# Side-chain changes in a minibinder for a YkgJ family protein

The target, a YkgJ family cysteine cluster protein from Nitrospirota, posed a problem of mixed chemistry. Its site spread over strands, loops and helices, setting hydrophobic side chains among charges and backbone groups that need partners once water is displaced. A 64-residue minibinder had to accommodate both kinds of surface. All structures and binding effects described here were computed, and none was measured.

Target sequence: MLNINAIAPDQLTDESRFNFRCYPGISCYKSCCKNIDIMLTPYDIIRLKNRFKMSSTEFLLNYTNVFIDPKSGYPFVFLNKNDDEEKTCPFLYEAGCSVYEDRPATCRYYPIGVASLKKFDILADGITEEFFFFVREPHCKGFNEEKEWTVAEWRADQGVDLYDDMNRGWKELFFKRSLKVEKLDERKAKAFYMACYDIDAFKSFVFESRFLEVFDVPAERVEKISKVETELMNFGFDYVKFILMMKETLKLKK

Starting binder: MIIDFGDYLALFLFFFMSSDFLKKLGYADSKEEAEKIADILAKITGKITEEERKELAKDLYENR

Here is the predicted structure of the unmutated complex.
């Protein structure tokens, strides 16, 4: 049974105000790092694997699990939980979060959730609108603190705007115009996973296979994706748009 | 998590929540739960019509 009541039903704007603070002395400290579903974004994976100085493939193998949404066939990556009684986050230490500066976007946003909505017109694509809401978990005492924020101030303080910018292309992949098209088959889901989450495997696919013999990619772009990891990430989103027939982002060589 | 219904509307939810909540959000166990989920999603967006809300509730309950 889902506890939907933790989702507060009031829509927030950037100007909405709330009280919140989470710090080592608060009575609920570290409770949000126990038995929590933490979905990782492509940019989260890049930040964390680089923090640990390992490949994305190694990071994904050791710290994550994949959830294939049964309706859509889309793969989502979740952070593993320790096999202990409390199902603790693997990055939780005595002093708090060991990866605080590189913590996932959803951890940065908390207590704010994001809903992204796109409506398609029959004759034209709609636009994507974003809405904020509070997540009010019963054990969280942070709302009882005196520090006041606007939503915009909170986002700036938590550094989420950069993560939003980096992950915008990823969110677009979930908004196919042909929503009644058959869910992703296993081949497409594997390609999605590689291109969005396993960036080092994707790099090998682009540069060490026949990819660049098959696709006509401008030399300037080939240079950028070879040297700048976020450019490669965005190229991965373009590749997924191509294979899902969402947009002609790539051209075949003649 | 992705919730799509009809040919015209898709909703992506991204938030931090205890215990398997995100993985289960699109899969109501009863008609009552489906109606509650649909109502909340309509309220937080303010952009889902009553007809769309009813279709969403149906989709949530009639999934696997």
């Amino acid at each position: 049974m889902l506890n939907i009541n933790a989702i507060a039903p009031d829509q927030l704007t950037d100007e909405s105000r709330f009280n919140f603070r989470c710090y080592p002395g608060i009575s609920c400290y570290k409770s949000c790092c126990k038995n929590i579903d933490i979905m990782l974004t492509p940019y989260d994976i890049i930040r964390l694997k680089n923090r640990f100085k390992m490949s994305s493939t190694e990071f994904l193998l050791n710290y994550t699990n994949v959830f294939i949404d049964p309706k859509s066939g889309y793969p989502f990556v979740f952070l593993n939980k320790n096999d202990d009684e409390e199902k603790t986050c693997p990055f939780l230490y005595e002093a708090g979060c060991s990866v605080y500066e590189d913590r996932p976007a959803t951890c940065r946003y908390y207590p704010i959730g994001v809903a992204s909505l796109k409506k398609f017109d029959i004759l034209a694509d709609g636009i994507t609108e974003e809405f904020f809401f509070f997540v009010r978990e019963p054990h969280c005492k942070g709302f009882n603190e005196e520090k006041e924020w606007t939503v915009a101030e909170w986002r700036a303080d938590q550094g989420v705007d950069l993560y939003d910018d980096m992950n915008r292309g990823w969110k677009e992949l979930f908004f196919k115009r042909s929503l009644k098209v058959e869910k992703l088959d296993e081949r497409k889901a594997k390609a999605f996973y590689m291109a969005c989450y396993d960036i080092d495997a994707f790099k090998s696919f682009v540069f060490e296979s026949r990819f660049l013999e098959v696709f006509d990619v401008p030399a300037e772009r080939v240079e950028k994706i070879s040297k700048v990891e976020t450019e490669l990430m965005n190229f991965g989103f373009d590749y997924v748009k191509f294979i899902l027939m969402m947009k002609e982002t790539l051209k075949l060589k003649k | 998590m992705i919730i799509d219904f009809g040919d015209y509307l898709a909703l992506f939810l991204f938030f931090f929540m205890s215990s398997d909540f995100l993985k289960k959000l699109g899969y109501a166990d009863s008609k009552e739960e489906a109606e509650k989920i649909a109502d909340i999603l309509a309220k937080i967006t303010g952009k889902i019509t009553e007809e769309e809300r009813k279709e969403l509730a149906k989709d949530l309950y009639e999934n696997r």

Each trial changed the template, meaning the best binder up to that point.

## Trial 1: Ala10 to Ser

The binder's Ala10 was changed to Ser, and predicted binding stayed about the same. Either residue, in the second strand, paired its backbone with target Lys118 and lay against target Phe175. The hydroxyl added no hydrogen bond to the target, and the template was kept.

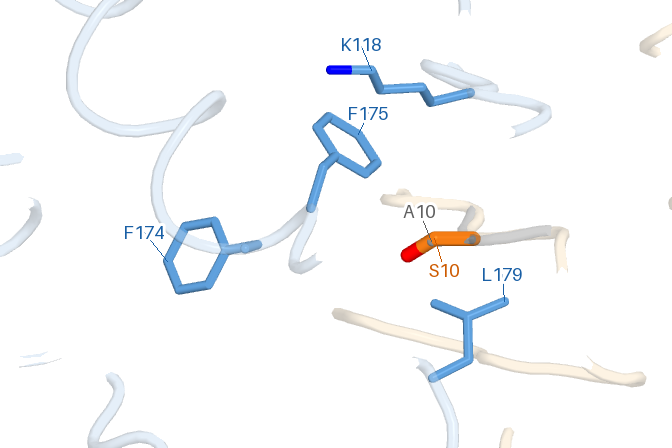
Ala10 to Ser, with the old side chain gray, the new one orange, and target residues, including Lys118 and Phe175, blue. Throughout, dashed lines are the polar contacts of just the one model drawn; a bond that most other predictions lack is treated as absent in the text.

## Trial 2: Ile37 to Leu, Leu60 to Glu

In silico, the affinity of the variant with Ile37 to Leu and Leu60 to Glu declined relative to the template. Ile37, in the second helix, had rested on target Ile4, while Leu60, in the third, had grazed target Lys71. The variant could not be placed reliably, leaving the cause unresolved, and was dropped.

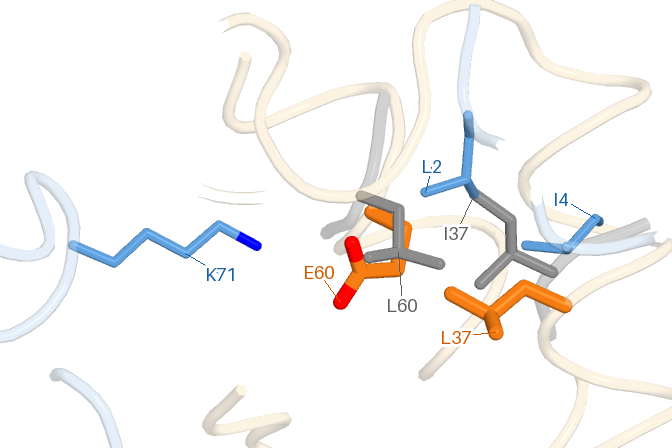
Ile37 to Leu and Leu60 to Glu, with target Leu2, Ile4 and Lys71.

## Trial 3: Asp20 to Glu, Leu22 to Ser

In modelled binding, the variant with Asp20 to Glu and Leu22 to Ser was essentially unchanged. Loop residue 20 escaped a close like-charge approach to target Asp37 but lost its backbone hydrogen bond there. In the first helix, Ser22 gave up leucine's contact with target Phe78. Relief and loss may have cancelled, and the template stood.

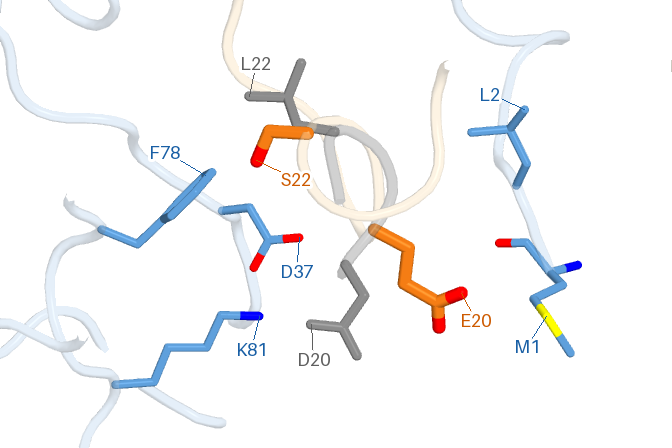
Asp20 to Glu and Leu22 to Ser, with target Met1, Asp37 and Phe78.

## Trial 4: Phe15 to Leu

Phe15 to Leu was predicted to be roughly neutral for binding. The loop phenylalanine had spanned target Ile7, Phe133 and Val135, whereas leucine reached only Phe133. A smaller hydrophobic group apparently sufficed, although the template kept Phe15.

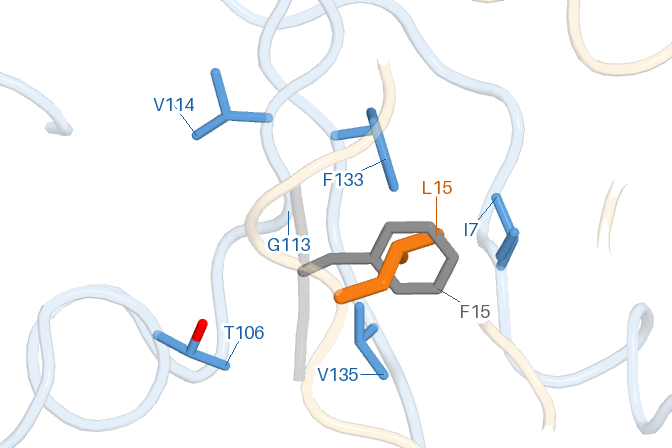
Phe15 to Leu, with target Ile7, Phe133 and Val135.

## Trial 5: Asp4 to Tyr, Tyr8 to Gly

Asp4 to Tyr and Tyr8 to Gly were expected to leave the binder holding the target more tightly. In the first strand, Asp4 had adjoined target Leu179; Tyr4 instead met target Val181 and hydrogen-bonded to the backbone of target Phe174. Loop residue 8 lost contact with target Ile122 but kept its backbone bond to target Phe120. Tyrosine plausibly suited the nonpolar surroundings of position 4 better than a carboxylate, though neither change was tested alone. The pair entered the template.

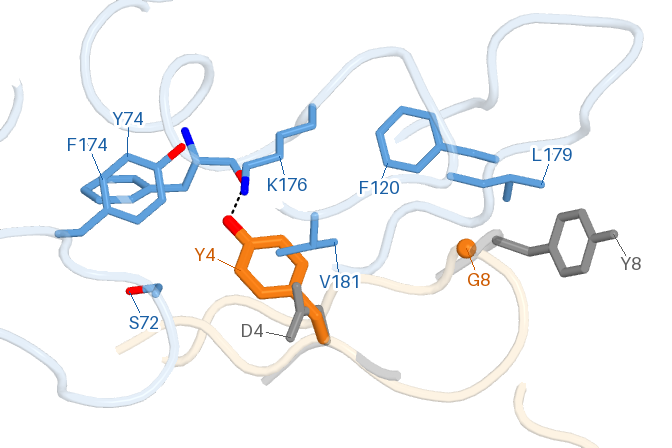
Asp4 to Tyr and Tyr8 to Gly, with target Phe120, Phe174, Leu179 and Val181.

## Trial 6: Leu11 to Val, Phe15 to Tyr, Ile40 to Ser

With Leu11 to Val, Phe15 to Tyr and Ile40 to Ser, the modelled variant looked like a worse binder than the template. Val11 and Tyr15 retained their predecessors' partners, but Ser40, in the second helix, lost target Ile4 and Ile7 and only brushed Pro9. Uncovering that hydrophobic patch may have been costly, as may placing a tyrosine hydroxyl among nonpolar groups. None was kept.

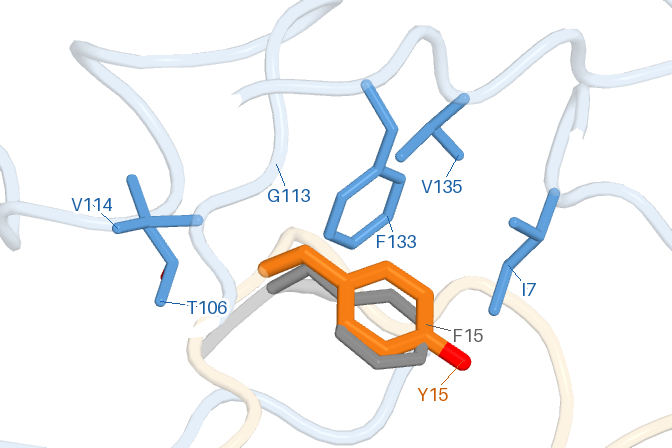
Phe15 to Tyr, with target Ile7, Phe133 and Val135.

## Trial 7: Phe12 to Leu, Phe21 to Trp, Ile44 to Met

The binder received Phe12 to Leu, Phe21 to Trp and Ile44 to Met, and computed binding declined. Leu12 preserved strand pairing with target Ser116 but no longer reached Trp170. Trp21 added target Asn3, and Met44 exchanged a backbone bond to target Gln11 for one to Pro9. Lost aromatic packing at position 12 was one possible cause among these. The template stood.

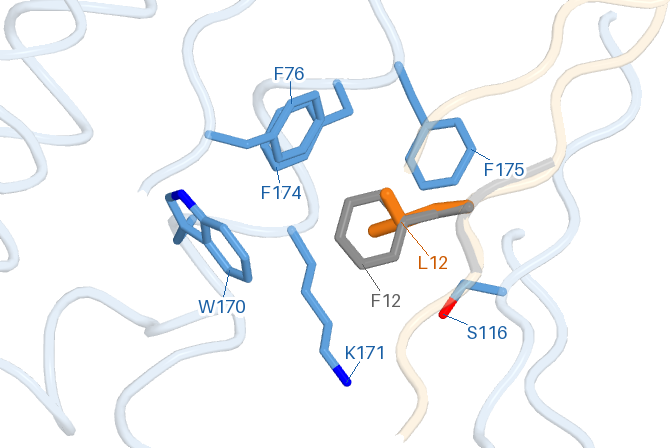
Phe12 to Leu, with target Ser116, Trp170, Phe174 and Phe175.

## Trial 8: Phe16 to Lys

In silico, the Phe16 to Lys variant's affinity improved over the template. This loop lysine kept the ring's contacts with target Cys32, Ile36, Thr106, Cys107 and Tyr110, and added a hydrogen bond to the Cys32 backbone. Its methylenes probably stood in for the ring while its amine satisfied a carbonyl. Neighbouring binder Met17 also gained a backbone bond with target Asp37. Lys16 was carried forward.

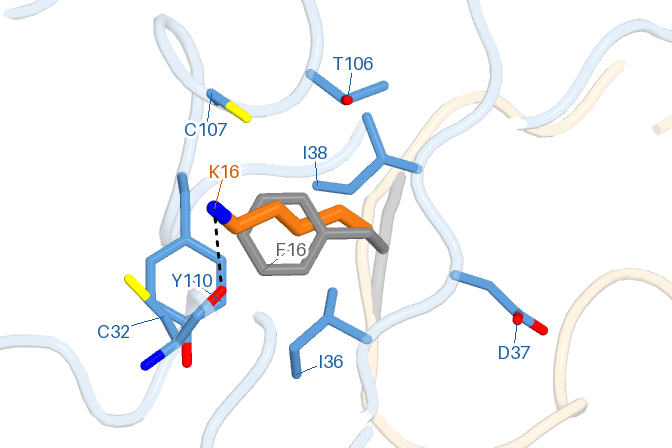
Phe16 to Lys, with target Cys32, Ile36, Thr106, Cys107 and Tyr110.

## Trial 9: Ala10 to Thr, Phe21 to Ile, Thr45 to Val

In predicted binding, the variant with Ala10 to Thr, Phe21 to Ile and Thr45 to Val was improved. Thr10 retained alanine's contacts and hydrogen-bonded to the backbone of target Lys176, which serine had not done on the earlier template. In the first helix, Ile21 kept target Asn3 but shed Leu2, Ile4 and Ile7. Val45 retained target Gln11 and Phe131, perhaps suiting that ring better than threonine had. The credit could not be divided, and all three joined the template.

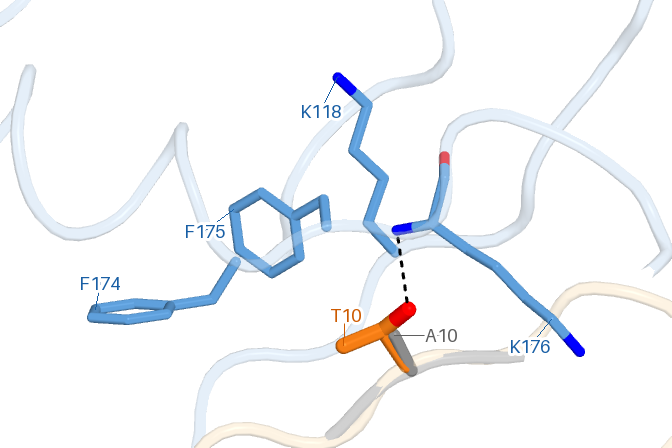
Ala10 to Thr, with target Lys118, Phe175 and Lys176.

## Trial 10: Gly8 to Phe, Tyr27 to Lys, Ile37 to Val

Together, Gly8 to Phe, Tyr27 to Lys and Ile37 to Val were computed to be unfavorable for binding. Phe8 gained packing against target Phe120 and Leu179, and Val37 still met target Ile4. Loop residue 27, however, lost its hydrogen bonds to target Asp69 and the Lys71 backbone, along with its seat on Pro70 and Lys71. That loss may have outweighed the gains, and the set was discarded.

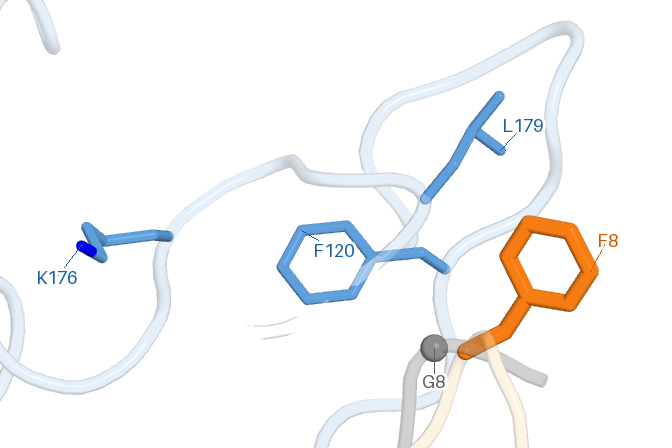
Gly8 to Phe, with target Phe120, Lys176 and Leu179.

## Trial 11: Lys36 to Glu

Lys36 to Glu was expected to leave the binder holding the target less tightly. Lys36, in the second helix, had lacked a steady target partner, whereas glutamate lay against target Ile4. Elsewhere, binder Phe12 lost target Phe76, and binder Asp20 approached the like charge of target Asp37. The charge reversal may thus have acted indirectly, since the local contacts did not explain the decline. Lys36 stayed.

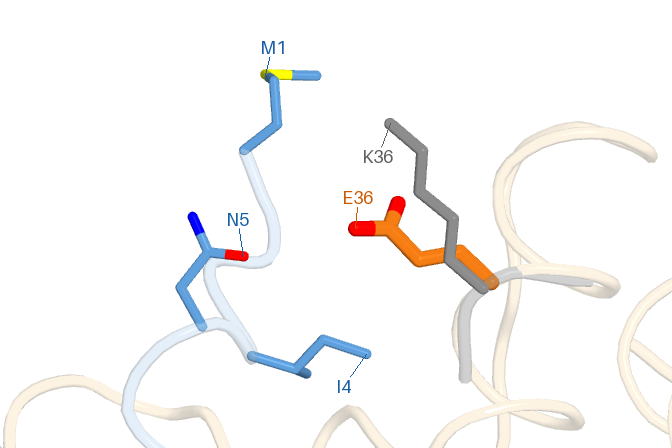
Lys36 to Glu, with target Met1, Ile4 and Asn5.

## Trial 12: Phe5 to Tyr, Gly46 to Asp, Asp59 to Ala

With Phe5 to Tyr, Gly46 to Asp and Asp59 to Ala, the modelled variant looked like a weaker binder than the template. Strand residue 5 moved from target Leu117 to Ser72, Tyr74 and Val181. Loop residue Asp46 settled against target Gln11, to which binder Val45 lost its backbone bond. In the third helix, residue 59 lost its backbone bond to target Lys71. These lost polar links may have contributed, and the template stood.

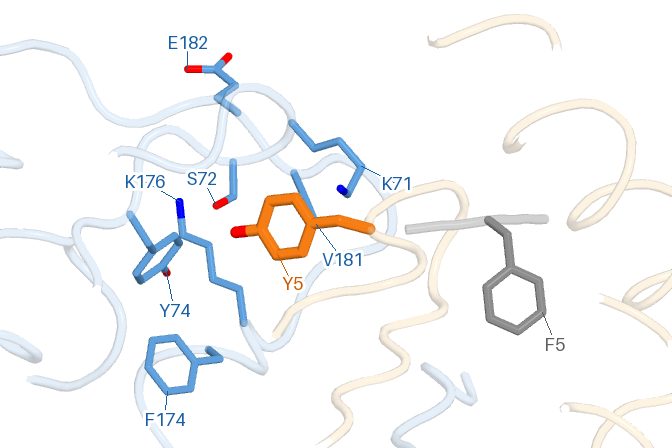
Phe5 to Tyr, with the old binder laid onto the new pose beside target Ser72, Tyr74 and Val181.

## Trial 13: Lys47 to Trp

The binder's Lys47 was changed to Trp, and the predicted outcome was a decline in binding. This loop lysine had lain along target Glu129 and Phe131, forming a salt bridge with the former. Tryptophan kept both partners and added target Leu117, but offered the carboxylate only a neutral hydrogen bond. The charge pair was probably worth more than the extra packing, and Lys47 remained.

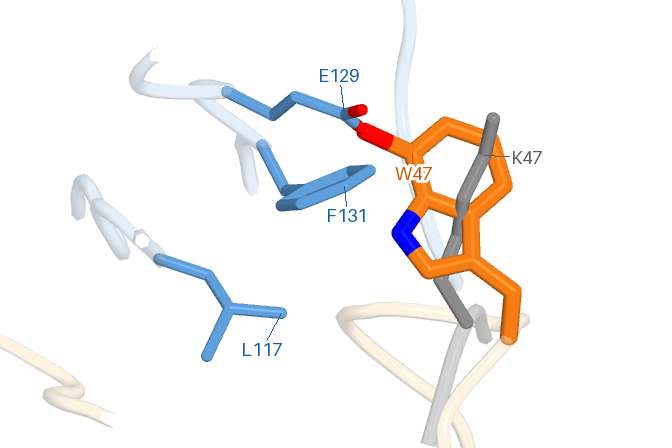
Lys47 to Trp, with target Leu117, Glu129 and Phe131.

## Trial 14: Ile2 to Ala, Leu11 to Pro, Ile21 to Val

In silico, affinity with Ile2 to Ala, Leu11 to Pro and Ile21 to Val fell far below the template's. Ile2 had nestled among target Tyr74, Phe76 and Phe174, Leu11 against target Leu117, and Ile21 against target Asn3. No dependable complex emerged for the variant, which was dropped. Alanine may have underfilled the aromatic cluster, and proline, with its constrained backbone and missing amide hydrogen, may have disrupted the second strand.

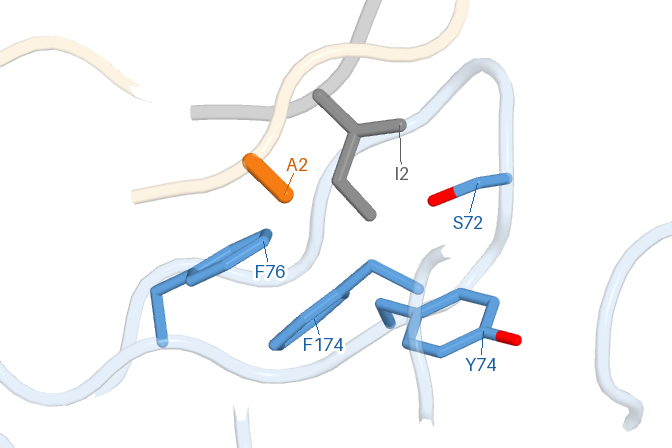
Ile2 to Ala, with target Tyr74, Phe76 and Phe174.

## Trial 15: Lys36 to Arg

In computed binding, the Lys36 to Arg variant was about unchanged. Unlike lysine, arginine touched target Ile4 and hydrogen-bonded to target Asn5, although binder Lys23 lost its salt bridge with target Asp37. Since glutamate had also reached Ile4, charge seemed to matter more here than that contact. The template was retained.

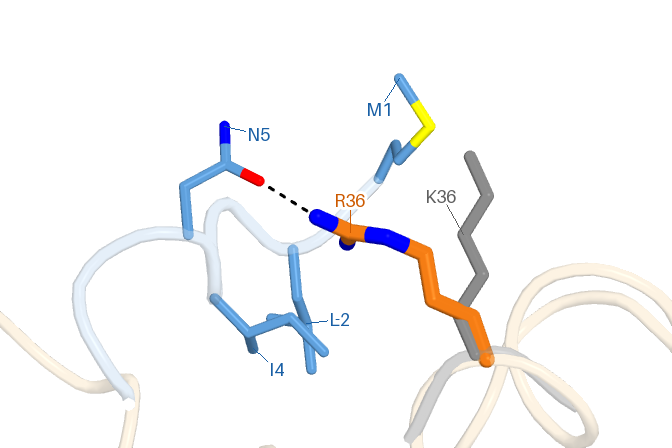
Lys36 to Arg, with target Ile4 and Asn5.

## What the predictions favored

The best design came from trial 9 and was predicted to bind far better than the start. It carried Asp4 to Tyr, Tyr8 to Gly, Ala10 to Thr, Phe16 to Lys, Phe21 to Ile and Thr45 to Val.

Final binder: MIIYFGDGLTLFLFFKMSSDILKKLGYADSKEEAEKIADILAKIVGKITEEERKELAKDLYENR

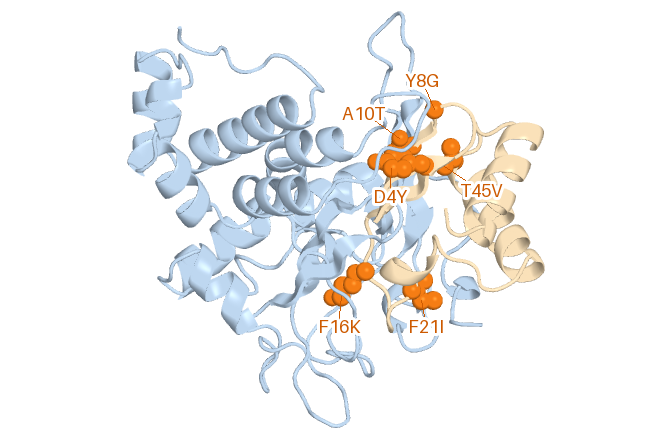
The final complex, with the target pale blue, the binder pale orange, and side chains differing from the start as orange spheres.

The predictions favored a binder whose residues 8, 10, 12 and 14 paired backbones with target Phe120, Lys118, Ser116 and Val114. Around this framework, binder Ile2 and Phe12 met target aromatic rings, and binder Ile40 covered an aliphatic patch. Each improvement included a side chain that combined packing with a hydrogen bond to the target's backbone: Tyr4, Thr10 or Lys16, although only Lys16 was tested alone.

Also favored on the binder were a cation at 47 facing target Glu129, a basic residue at 36 and, less certainly, tyrosine at 27, while position 15 accepted leucine or phenylalanine. The clearest choices to avoid were glutamate at 36 and tryptophan at 47. Combined changes argued more tentatively against shrinking the hydrophobic side chains at 2, 12 and 40, or putting proline in the pairing strand.